# A nanobody against an S4 domain protein

The starting design is a nanobody modelled against an RNA-binding S4 domain-containing protein from Atribacterota.

Target: MRLDKYLKVTKLIKRRTQAQIACKNNRVYLNSHIAKPSSMVKVGDEIKIVSPVMMLRVKVLQIPVNNQYSDDFFDVIEQKKLEAE

Starting nanobody: ELQLVESGGGLVQAGGSLTVSCAASGFTLSSGPSGWSRQAPGKERELVAMIRRLGRTFYADTVEGRFTISRDNAKNTLYLQMNSLKPEDTAMYYCVARTNGAYFGQFNGDLYWGQGTQVTVSG

Modelled complex:
């Protein structure tokens, strides 16, 4: 599954266009490398997302096969607040 | 119109237990991730626990095994059960939630904080 779609379907990022912008702004990492919107996501991958206020690192547990939401698509392995402002 | 109101803070002896709660109004907590952050004097805010849309949880390493986050969807209320409290757990505890259903929204304005409730653990 494309990274931008995975981010949207799993509700990591609300909109697919926002996921694409986040990747283009070097705010999304796949297995410790800056990722493109088109990067392919597999089970076992690590995704890191950095915003001005928070860093989130997750482990991919499942690739969605339909549009049904589940909390079991990924596990949060690290989350910390960054300096706001 | 949107509010998060914490309660249940207080003074407790080390080794004791305390439950804090957060009542939400103007939006549905279960629409997205919500959780608890804390700030001790002279320290940065630290995310303590989070609960996701369908109930999957995350805990900071410093509290795992001692704290339990839960959500009552009928009451639109978030809870943090704190057991085996230590003086290091002394902090202002803040409820935090997203209103837009996703982990990352468009702007910081989609992230809401309560006023905080003080938890003080005496040794």
């Amino acid at each position: 599954m494309r990274l931008d779609k995975y981010l949207k379907v799993t509700k990591l990022i609300k909109r697919r266009t926002q996921a694409q912008i986040a990747c283009k702004n070097n705010r999304v990492y796949l297995n410790s490398h800056i990722a493109k919107p088109s990067s392919m996501v597999k089970v076992g991958d690590e995704i890191k997302i950095v915003s001005p206020v928070m860093m989130l690192r997750v482990k991919v547990l499942q690739i969605p096969v339909n549009n049904q939401y589940s909390d079991d698509f990924f596990d949060v392995i690290e989350q910390k607040k960054l300096e706001a402002e | 119109e949107l509010q998060l109101v914490e309660s249940g803070g207080g003074l407790v002896q080390a080794g004791g237990s305390l439950t804090v709660s957060c009542a939400a109004s103007g939006f549905t907590l279960s629409s997205g991730p919500s959780g608890w952050s804390r700030q001790a004097p002279g320290k940065e805010r630290e995310l303590v626990a989070m609960i996701r849309r369908l109930g999957r949880t995350f805990y900071a390493d410093t509290v795992e095994g001692r704290f339990t986050i839960s959500r009552d969807n009928a009451k639109n209320t978030l809870y943090l059960q704190m057991n085996s409290l230590k003086p290091e757990d002394t902090a202002m505890y803040y409820c935090v939630a997203r209103t837009n259903g996703a982990y990352f929204g468009q702007f910081n304005g989609d992230l809401y904080w309560g006023q905080g409730t003080q938890v003080t653990v005496s040794g």

CDR2 sits against the target's acidic stretch at Asp71, Asp72 and Asp75. CDR3 pairs with the target backbone around Lys11 to Lys14 and covers a hydrophobic patch including target Ile13, Ile49, Met54 and Leu56.

Every structure and effect here is predicted, with no binding measurements involved. Numbering is sequential along each chain, and residues are the nanobody's unless assigned to the target. Each round mutates the parent, the best design so far.

## The CDR2 face and its CDR3 neighbours

Q: Does F58Y in CDR2, with N108D in CDR3, improve complementarity with the target?

A: No, predicted binding is about unchanged, so the parent stays. Tyr58 keeps target Val76 but leaves Glu78 and Gln79, while Asp108 rests on target Val53 as asparagine does.

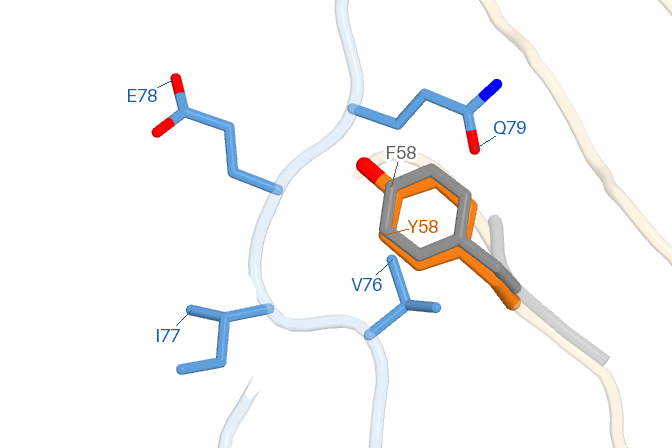
F58Y beside target Val76 to Gln79, with the old side chain gray, the new one orange and the target's residues blue. The close-ups each come from a single predicted structure, whose polar contacts are dashed; the text follows the consensus of the predictions, so the two can differ.

Q: Assume R52Y and F58L enter CDR2. Is binding predicted to drop?

A: Yes, it is. The parent's Arg52 hydrogen-bonds to the backbone of target Asp71 and Phe74, which tyrosine may struggle to copy. The variant cannot be placed reliably, and either mutation could be responsible.

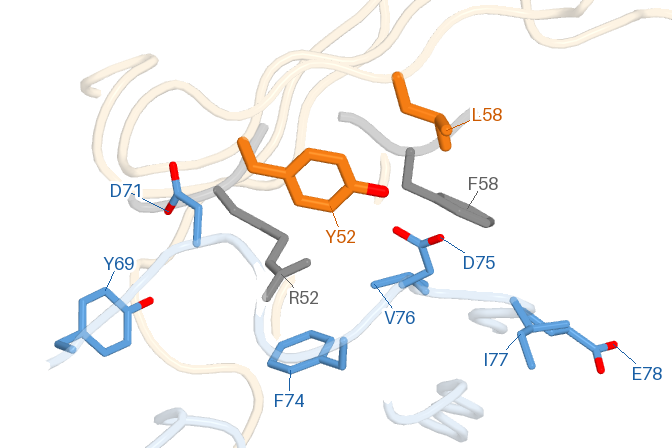
R52Y and F58L near target Asp71, Phe74 and Val76.

Q: How does R53S, in CDR2, stack up against the parent?

A: Behind it on predicted binding. Arg53 lies against target Lys11 and Tyr69. Serine may be too short to do likewise, though its pose is uncertain.

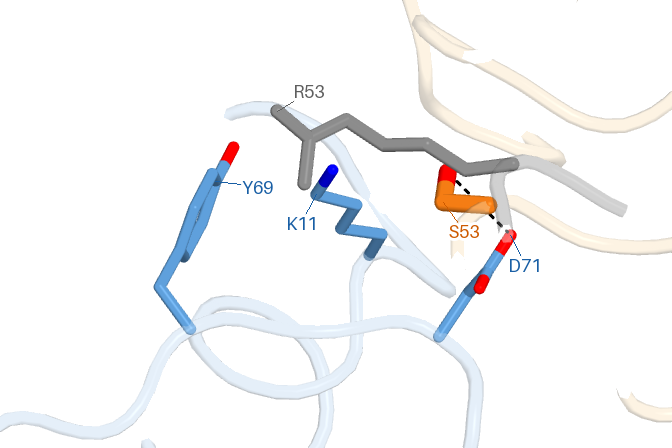
R53S near target Lys11, Tyr69 and Asp71.

Q: Does R56K in CDR2, with A102K in CDR3, improve the fit?

A: No, modelled binding worsens, and no dependable pose emerges. Lysine may not reproduce Arg56's salt bridges to target Asp72 and Asp75. Lys102 also brings positive charge where alanine touches target Lys11 and Lys14, so either could hurt.

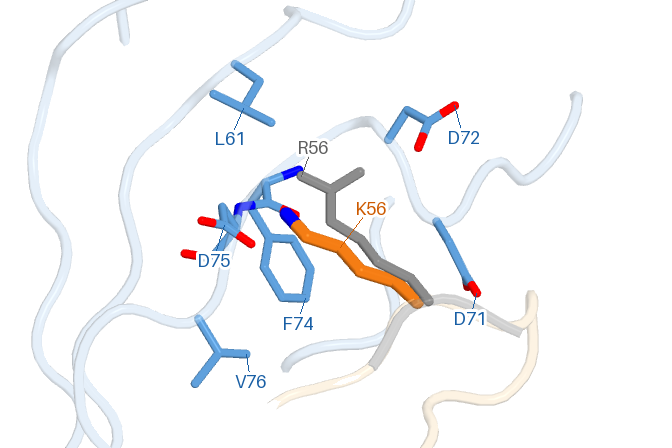
R56K, overlaid on the parent's pose, near target Asp71, Asp72 and Asp75.

Q: Suppose CDR2 takes R52K. Is binding predicted to drop?

A: No, it is predicted to rise, and this becomes the parent. Lysine keeps arginine's hydrogen bonds to the backbone of target Asp71 and Phe74. The benefit may lie nearby: Met50 now meets target Val76, and Arg53 trades packing on target Lys11 for a backbone hydrogen bond to target Asp71.

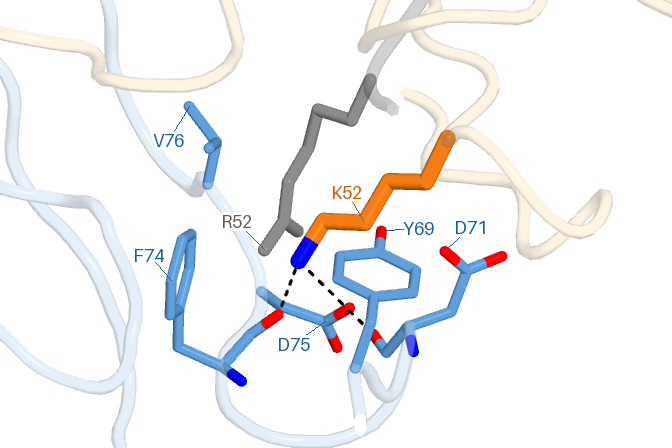
R52K near target Asp71, Phe74 and Val76.

## CDR3, the lysine loop and the hydrophobic patch

Q: How does A102P, in CDR3, compare with the parent?

A: Far behind on predicted binding, with no settled pose. Ala102 touches target Lys14, just before the backbone pairing made by Tyr103 and Phe104. Proline's rigid ring may not suit this loop arrangement.

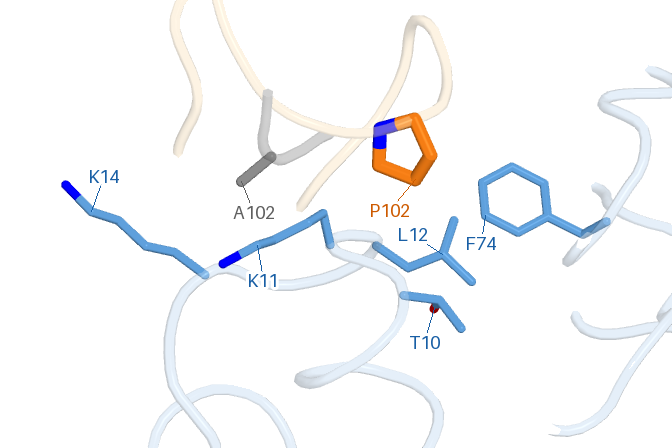
A102P, overlaid on the parent's pose, near target Lys11, Leu12 and Lys14.

Q: Does N100D, in CDR3, improve complementarity?

A: No, computed binding stays about the same, and the parent stands. Asparagine has no steady partner, whereas aspartate forms a salt bridge with target Lys14. Tyr103 meanwhile loses target Val76, possibly offsetting any gain.

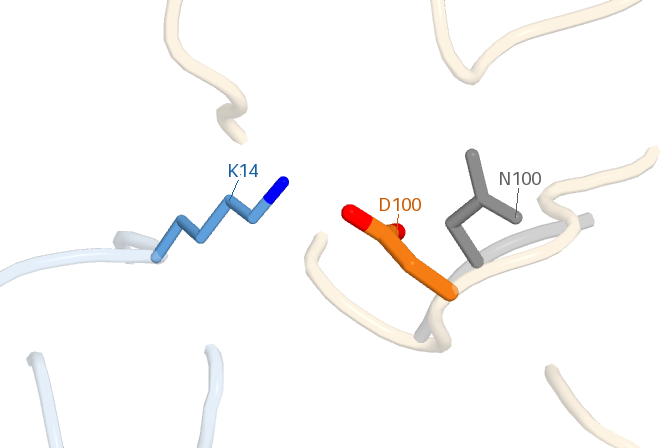
N100D beside target Lys14.

Q: Assume F58Y in CDR2 comes with F104L in CDR3. Is binding expected to fall?

A: Yes, it is. Leu104 keeps target Ile13, Ile49 and Met54, but loses Ser51, Leu56 and the backbone bond to Lys14. Tyr58 gives up target Ile77. Since F58Y is tolerated in the first round, the smaller side chain at 104 is the likelier cause.

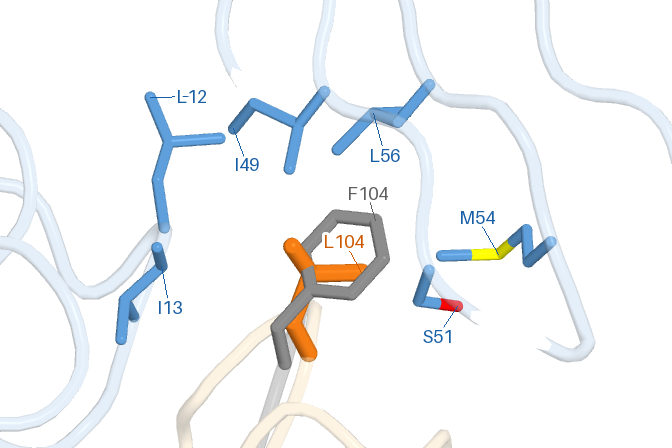
F104L among target Ile13, Ile49, Met54 and Leu56.

Q: How does F58Y, joined by A102P and Q106L in CDR3, stack up?

A: Far behind the parent on modelled binding, and its placement is unclear. In the parent, Phe58 covers target Val76 and Ile77, while Gln106 only grazes target Gln18. Proline alone is very costly on this parent, which could account for the result.

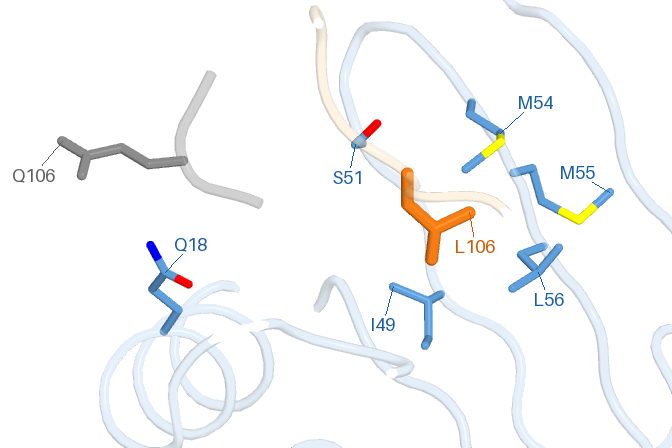
Q106L, overlaid on the parent's pose, near target Gln18, Ile49 and Met54.

Q: Do Y103A and G105I, both in CDR3, improve the fit?

A: Yes, predicted binding improves, giving a new parent with a shifted pose. Ala103 keeps target Leu56 and Phe74 but releases Leu12 and Val76, and the backbone bond to target Lys11 passes to Ala102. Where glycine skims target Lys14 and Gln18, Ile105 settles on the hydrophobic target residues Ile49, Met54 and Leu56. Framework Arg45 and Leu47 gain backbone bonds to target Lys81 and Gln79. Neither mutation can be credited alone.

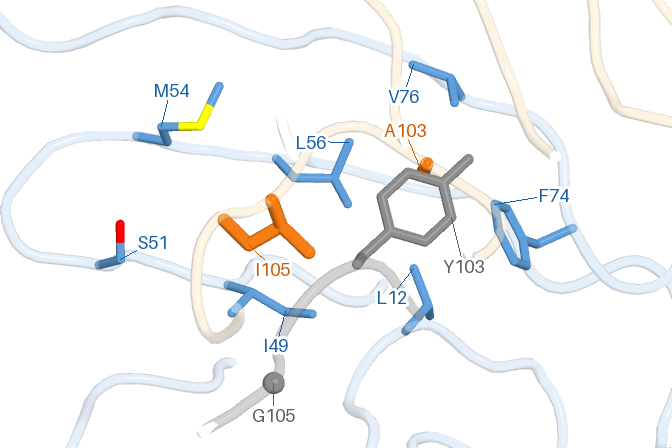
Y103A and G105I near target Ile49, Met54, Leu56 and Phe74, with the old binder overlaid on the new pose.

## Both loops and the target's C-terminal tail

Q: Suppose K52R in CDR2 accompanies I105G and L111N in CDR3. Is binding predicted to drop?

A: No, it is predicted to rise, and all three carry forward. Arg52 keeps lysine's hydrogen bonds and adds packing against target Phe74. Gly105 largely vacates the hydrophobic patch, and position 111 moves from target Met54 to the fringe of Leu82 and Glu83, where a polar residue may be more comfortable. Phe58 regains target Glu78 and Gln79, although the framework's new backbone bonds disappear. The individual contributions remain unresolved.

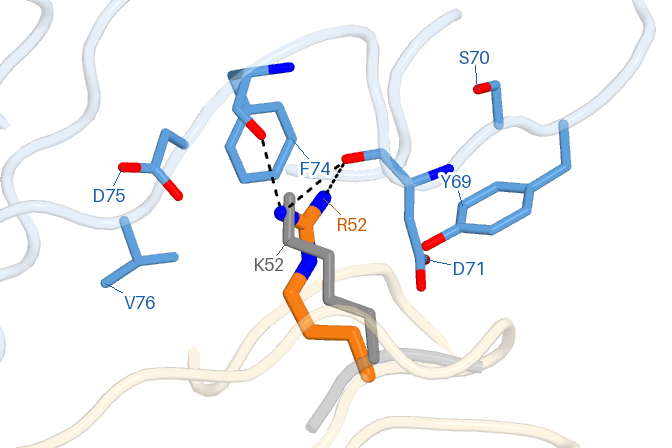
K52R near target Asp71, Phe74 and Asp75.

Q: How does F107D, in CDR3, compare with this parent?

A: Far behind on predicted binding. Phe107 nestles among target Ile13, Ala22, Arg27 and Ile49, whereas aspartate only brushes target Val53 in a shifted pose. A small, charged group presumably cannot replace a ring in this largely nonpolar site.

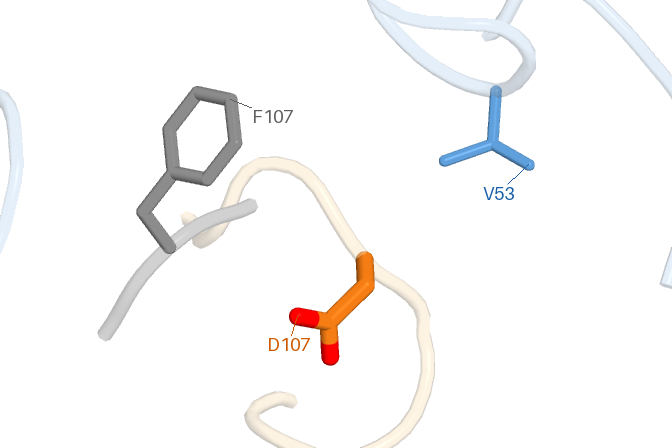
F107D near target Val53, with the old binder overlaid on the new pose.

Q: Do R52Y, R53Y and L54A improve CDR2's complementarity?

A: No, computed binding worsens greatly, leaving no trustworthy pose. In the parent, Arg52 and Leu54 hydrogen-bond to target Asp71, while Arg53 and Leu54 lean on target Tyr69. Replacing all three probably disrupts that network.

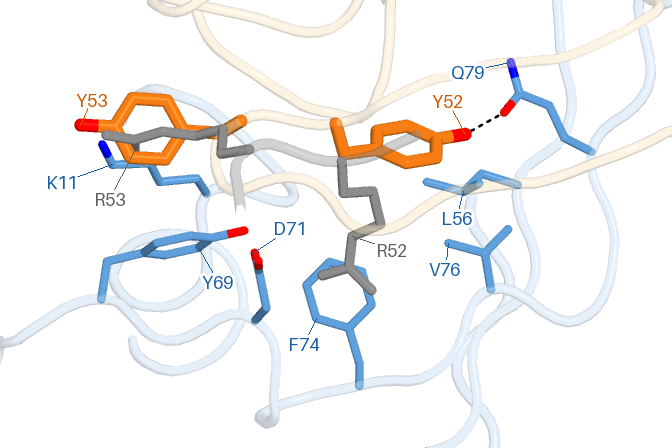
R52Y and R53Y near target Lys11, Tyr69, Asp71 and Phe74.

Q: Assume N100D enters this parent's CDR3. Is binding expected to fall?

A: No, it is expected to stay level, and the mutation is not kept. Aspartate again gives an unengaged position a salt bridge to target Lys14. However, Arg98 now sits near that same positive charge, and Ala102 loses target Lys11 and Tyr69, so the effects may cancel.

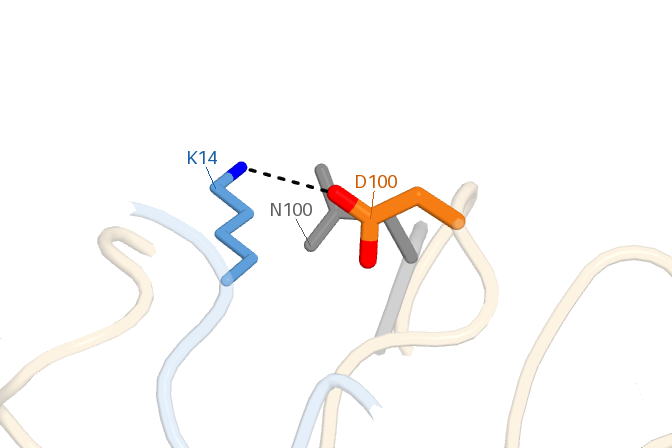
N100D next to target Lys14.

Q: How does R53V in CDR2, with F104V in CDR3, stack up?

A: Far behind the parent on predicted binding. Val53 still touches target Tyr69 and adds a backbone bond to Asp71. Position 104 swaps packing on target Leu82 for a backbone bond to Gln79, and framework Trp113 loses target Leu82 and Glu83. Looser tail packing may matter, but the contacts do not fully explain so large a fall.

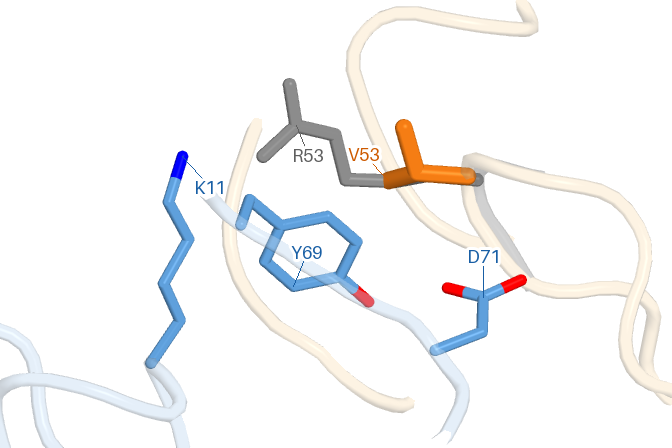
R53V near target Lys11, Tyr69 and Asp71.

Q: Does G55N in CDR2, with V96M and N111I in CDR3, improve the fit?

A: No, modelled binding is much worse, and the pose is unresolved. The parent's Gly55 makes a backbone bond to target Asp71, while Val96 contacts target Leu82 and Asn111 hardly reaches it. Larger side chains may crowd either site.

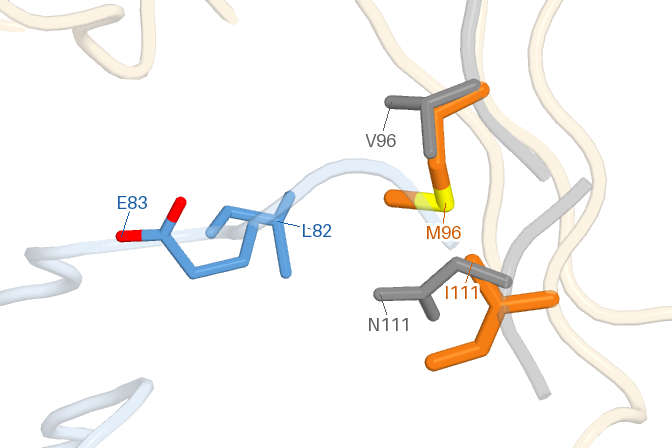
N111I and V96M, overlaid on the parent's pose, near target Leu82 and Glu83.

Q: Suppose this parent's CDR3 takes A102P. Is binding predicted to drop?

A: No, it is predicted to stay level, and the parent remains. Proline lacks an amide hydrogen and loses alanine's backbone bond to target Lys11, but keeps its packing and adds target Leu12. The rearranged loop apparently accommodates a ring that the earlier one does not.

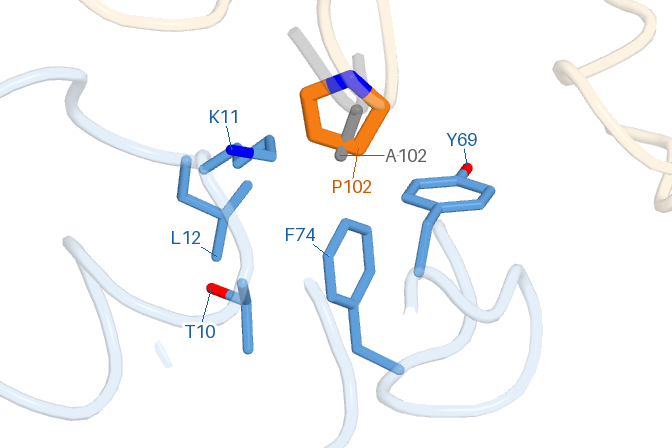
A102P among target Lys11, Leu12, Tyr69 and Phe74.

## The whole interface

The best design overall is: ELQLVESGGGLVQAGGSLTVSCAASGFTLSSGPSGWSRQAPGKERELVAMIRRLGRTFYADTVEGRFTISRDNAKNTLYLQMNSLKPEDTAMYYCVARTNGAAFGQFNGDNYWGQGTQVTVSG

It differs from the start only by Y103A and L111N, since positions 52 and 105 revert. Its predicted binding is far better, and its interface is modelled with confidence.

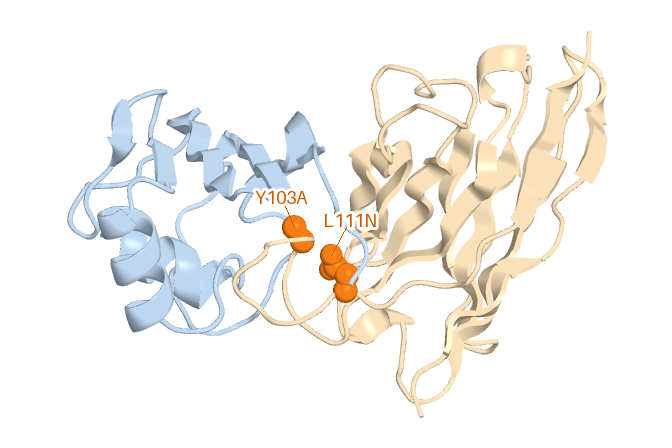
The final complex, with the target pale blue, the nanobody pale orange and the Y103A and L111N side chains as orange spheres.

The predictions favor a CDR2 with positive hydrogen-bond donors facing the target's acidic stretch: arginine or lysine at 52, and arginine at 56. They also favor keeping Arg53, Leu54 and Gly55 around target Tyr69 and Asp71, with an aromatic ring at 58 over target Val76.

In CDR3, they favor small Ala103 together with polar Asn111, an arrangement in which Phe107 covers target Ile13 and Ile49 while Val96, Phe104 and framework Trp113 gather on target Leu82. They give no clear reward for a salt bridge from position 100, and tolerate Pro102 only in the rearranged loop. They disfavor serine at 53, aspartate at 107, and the combinations that put tyrosine at 52 or shrink Phe104.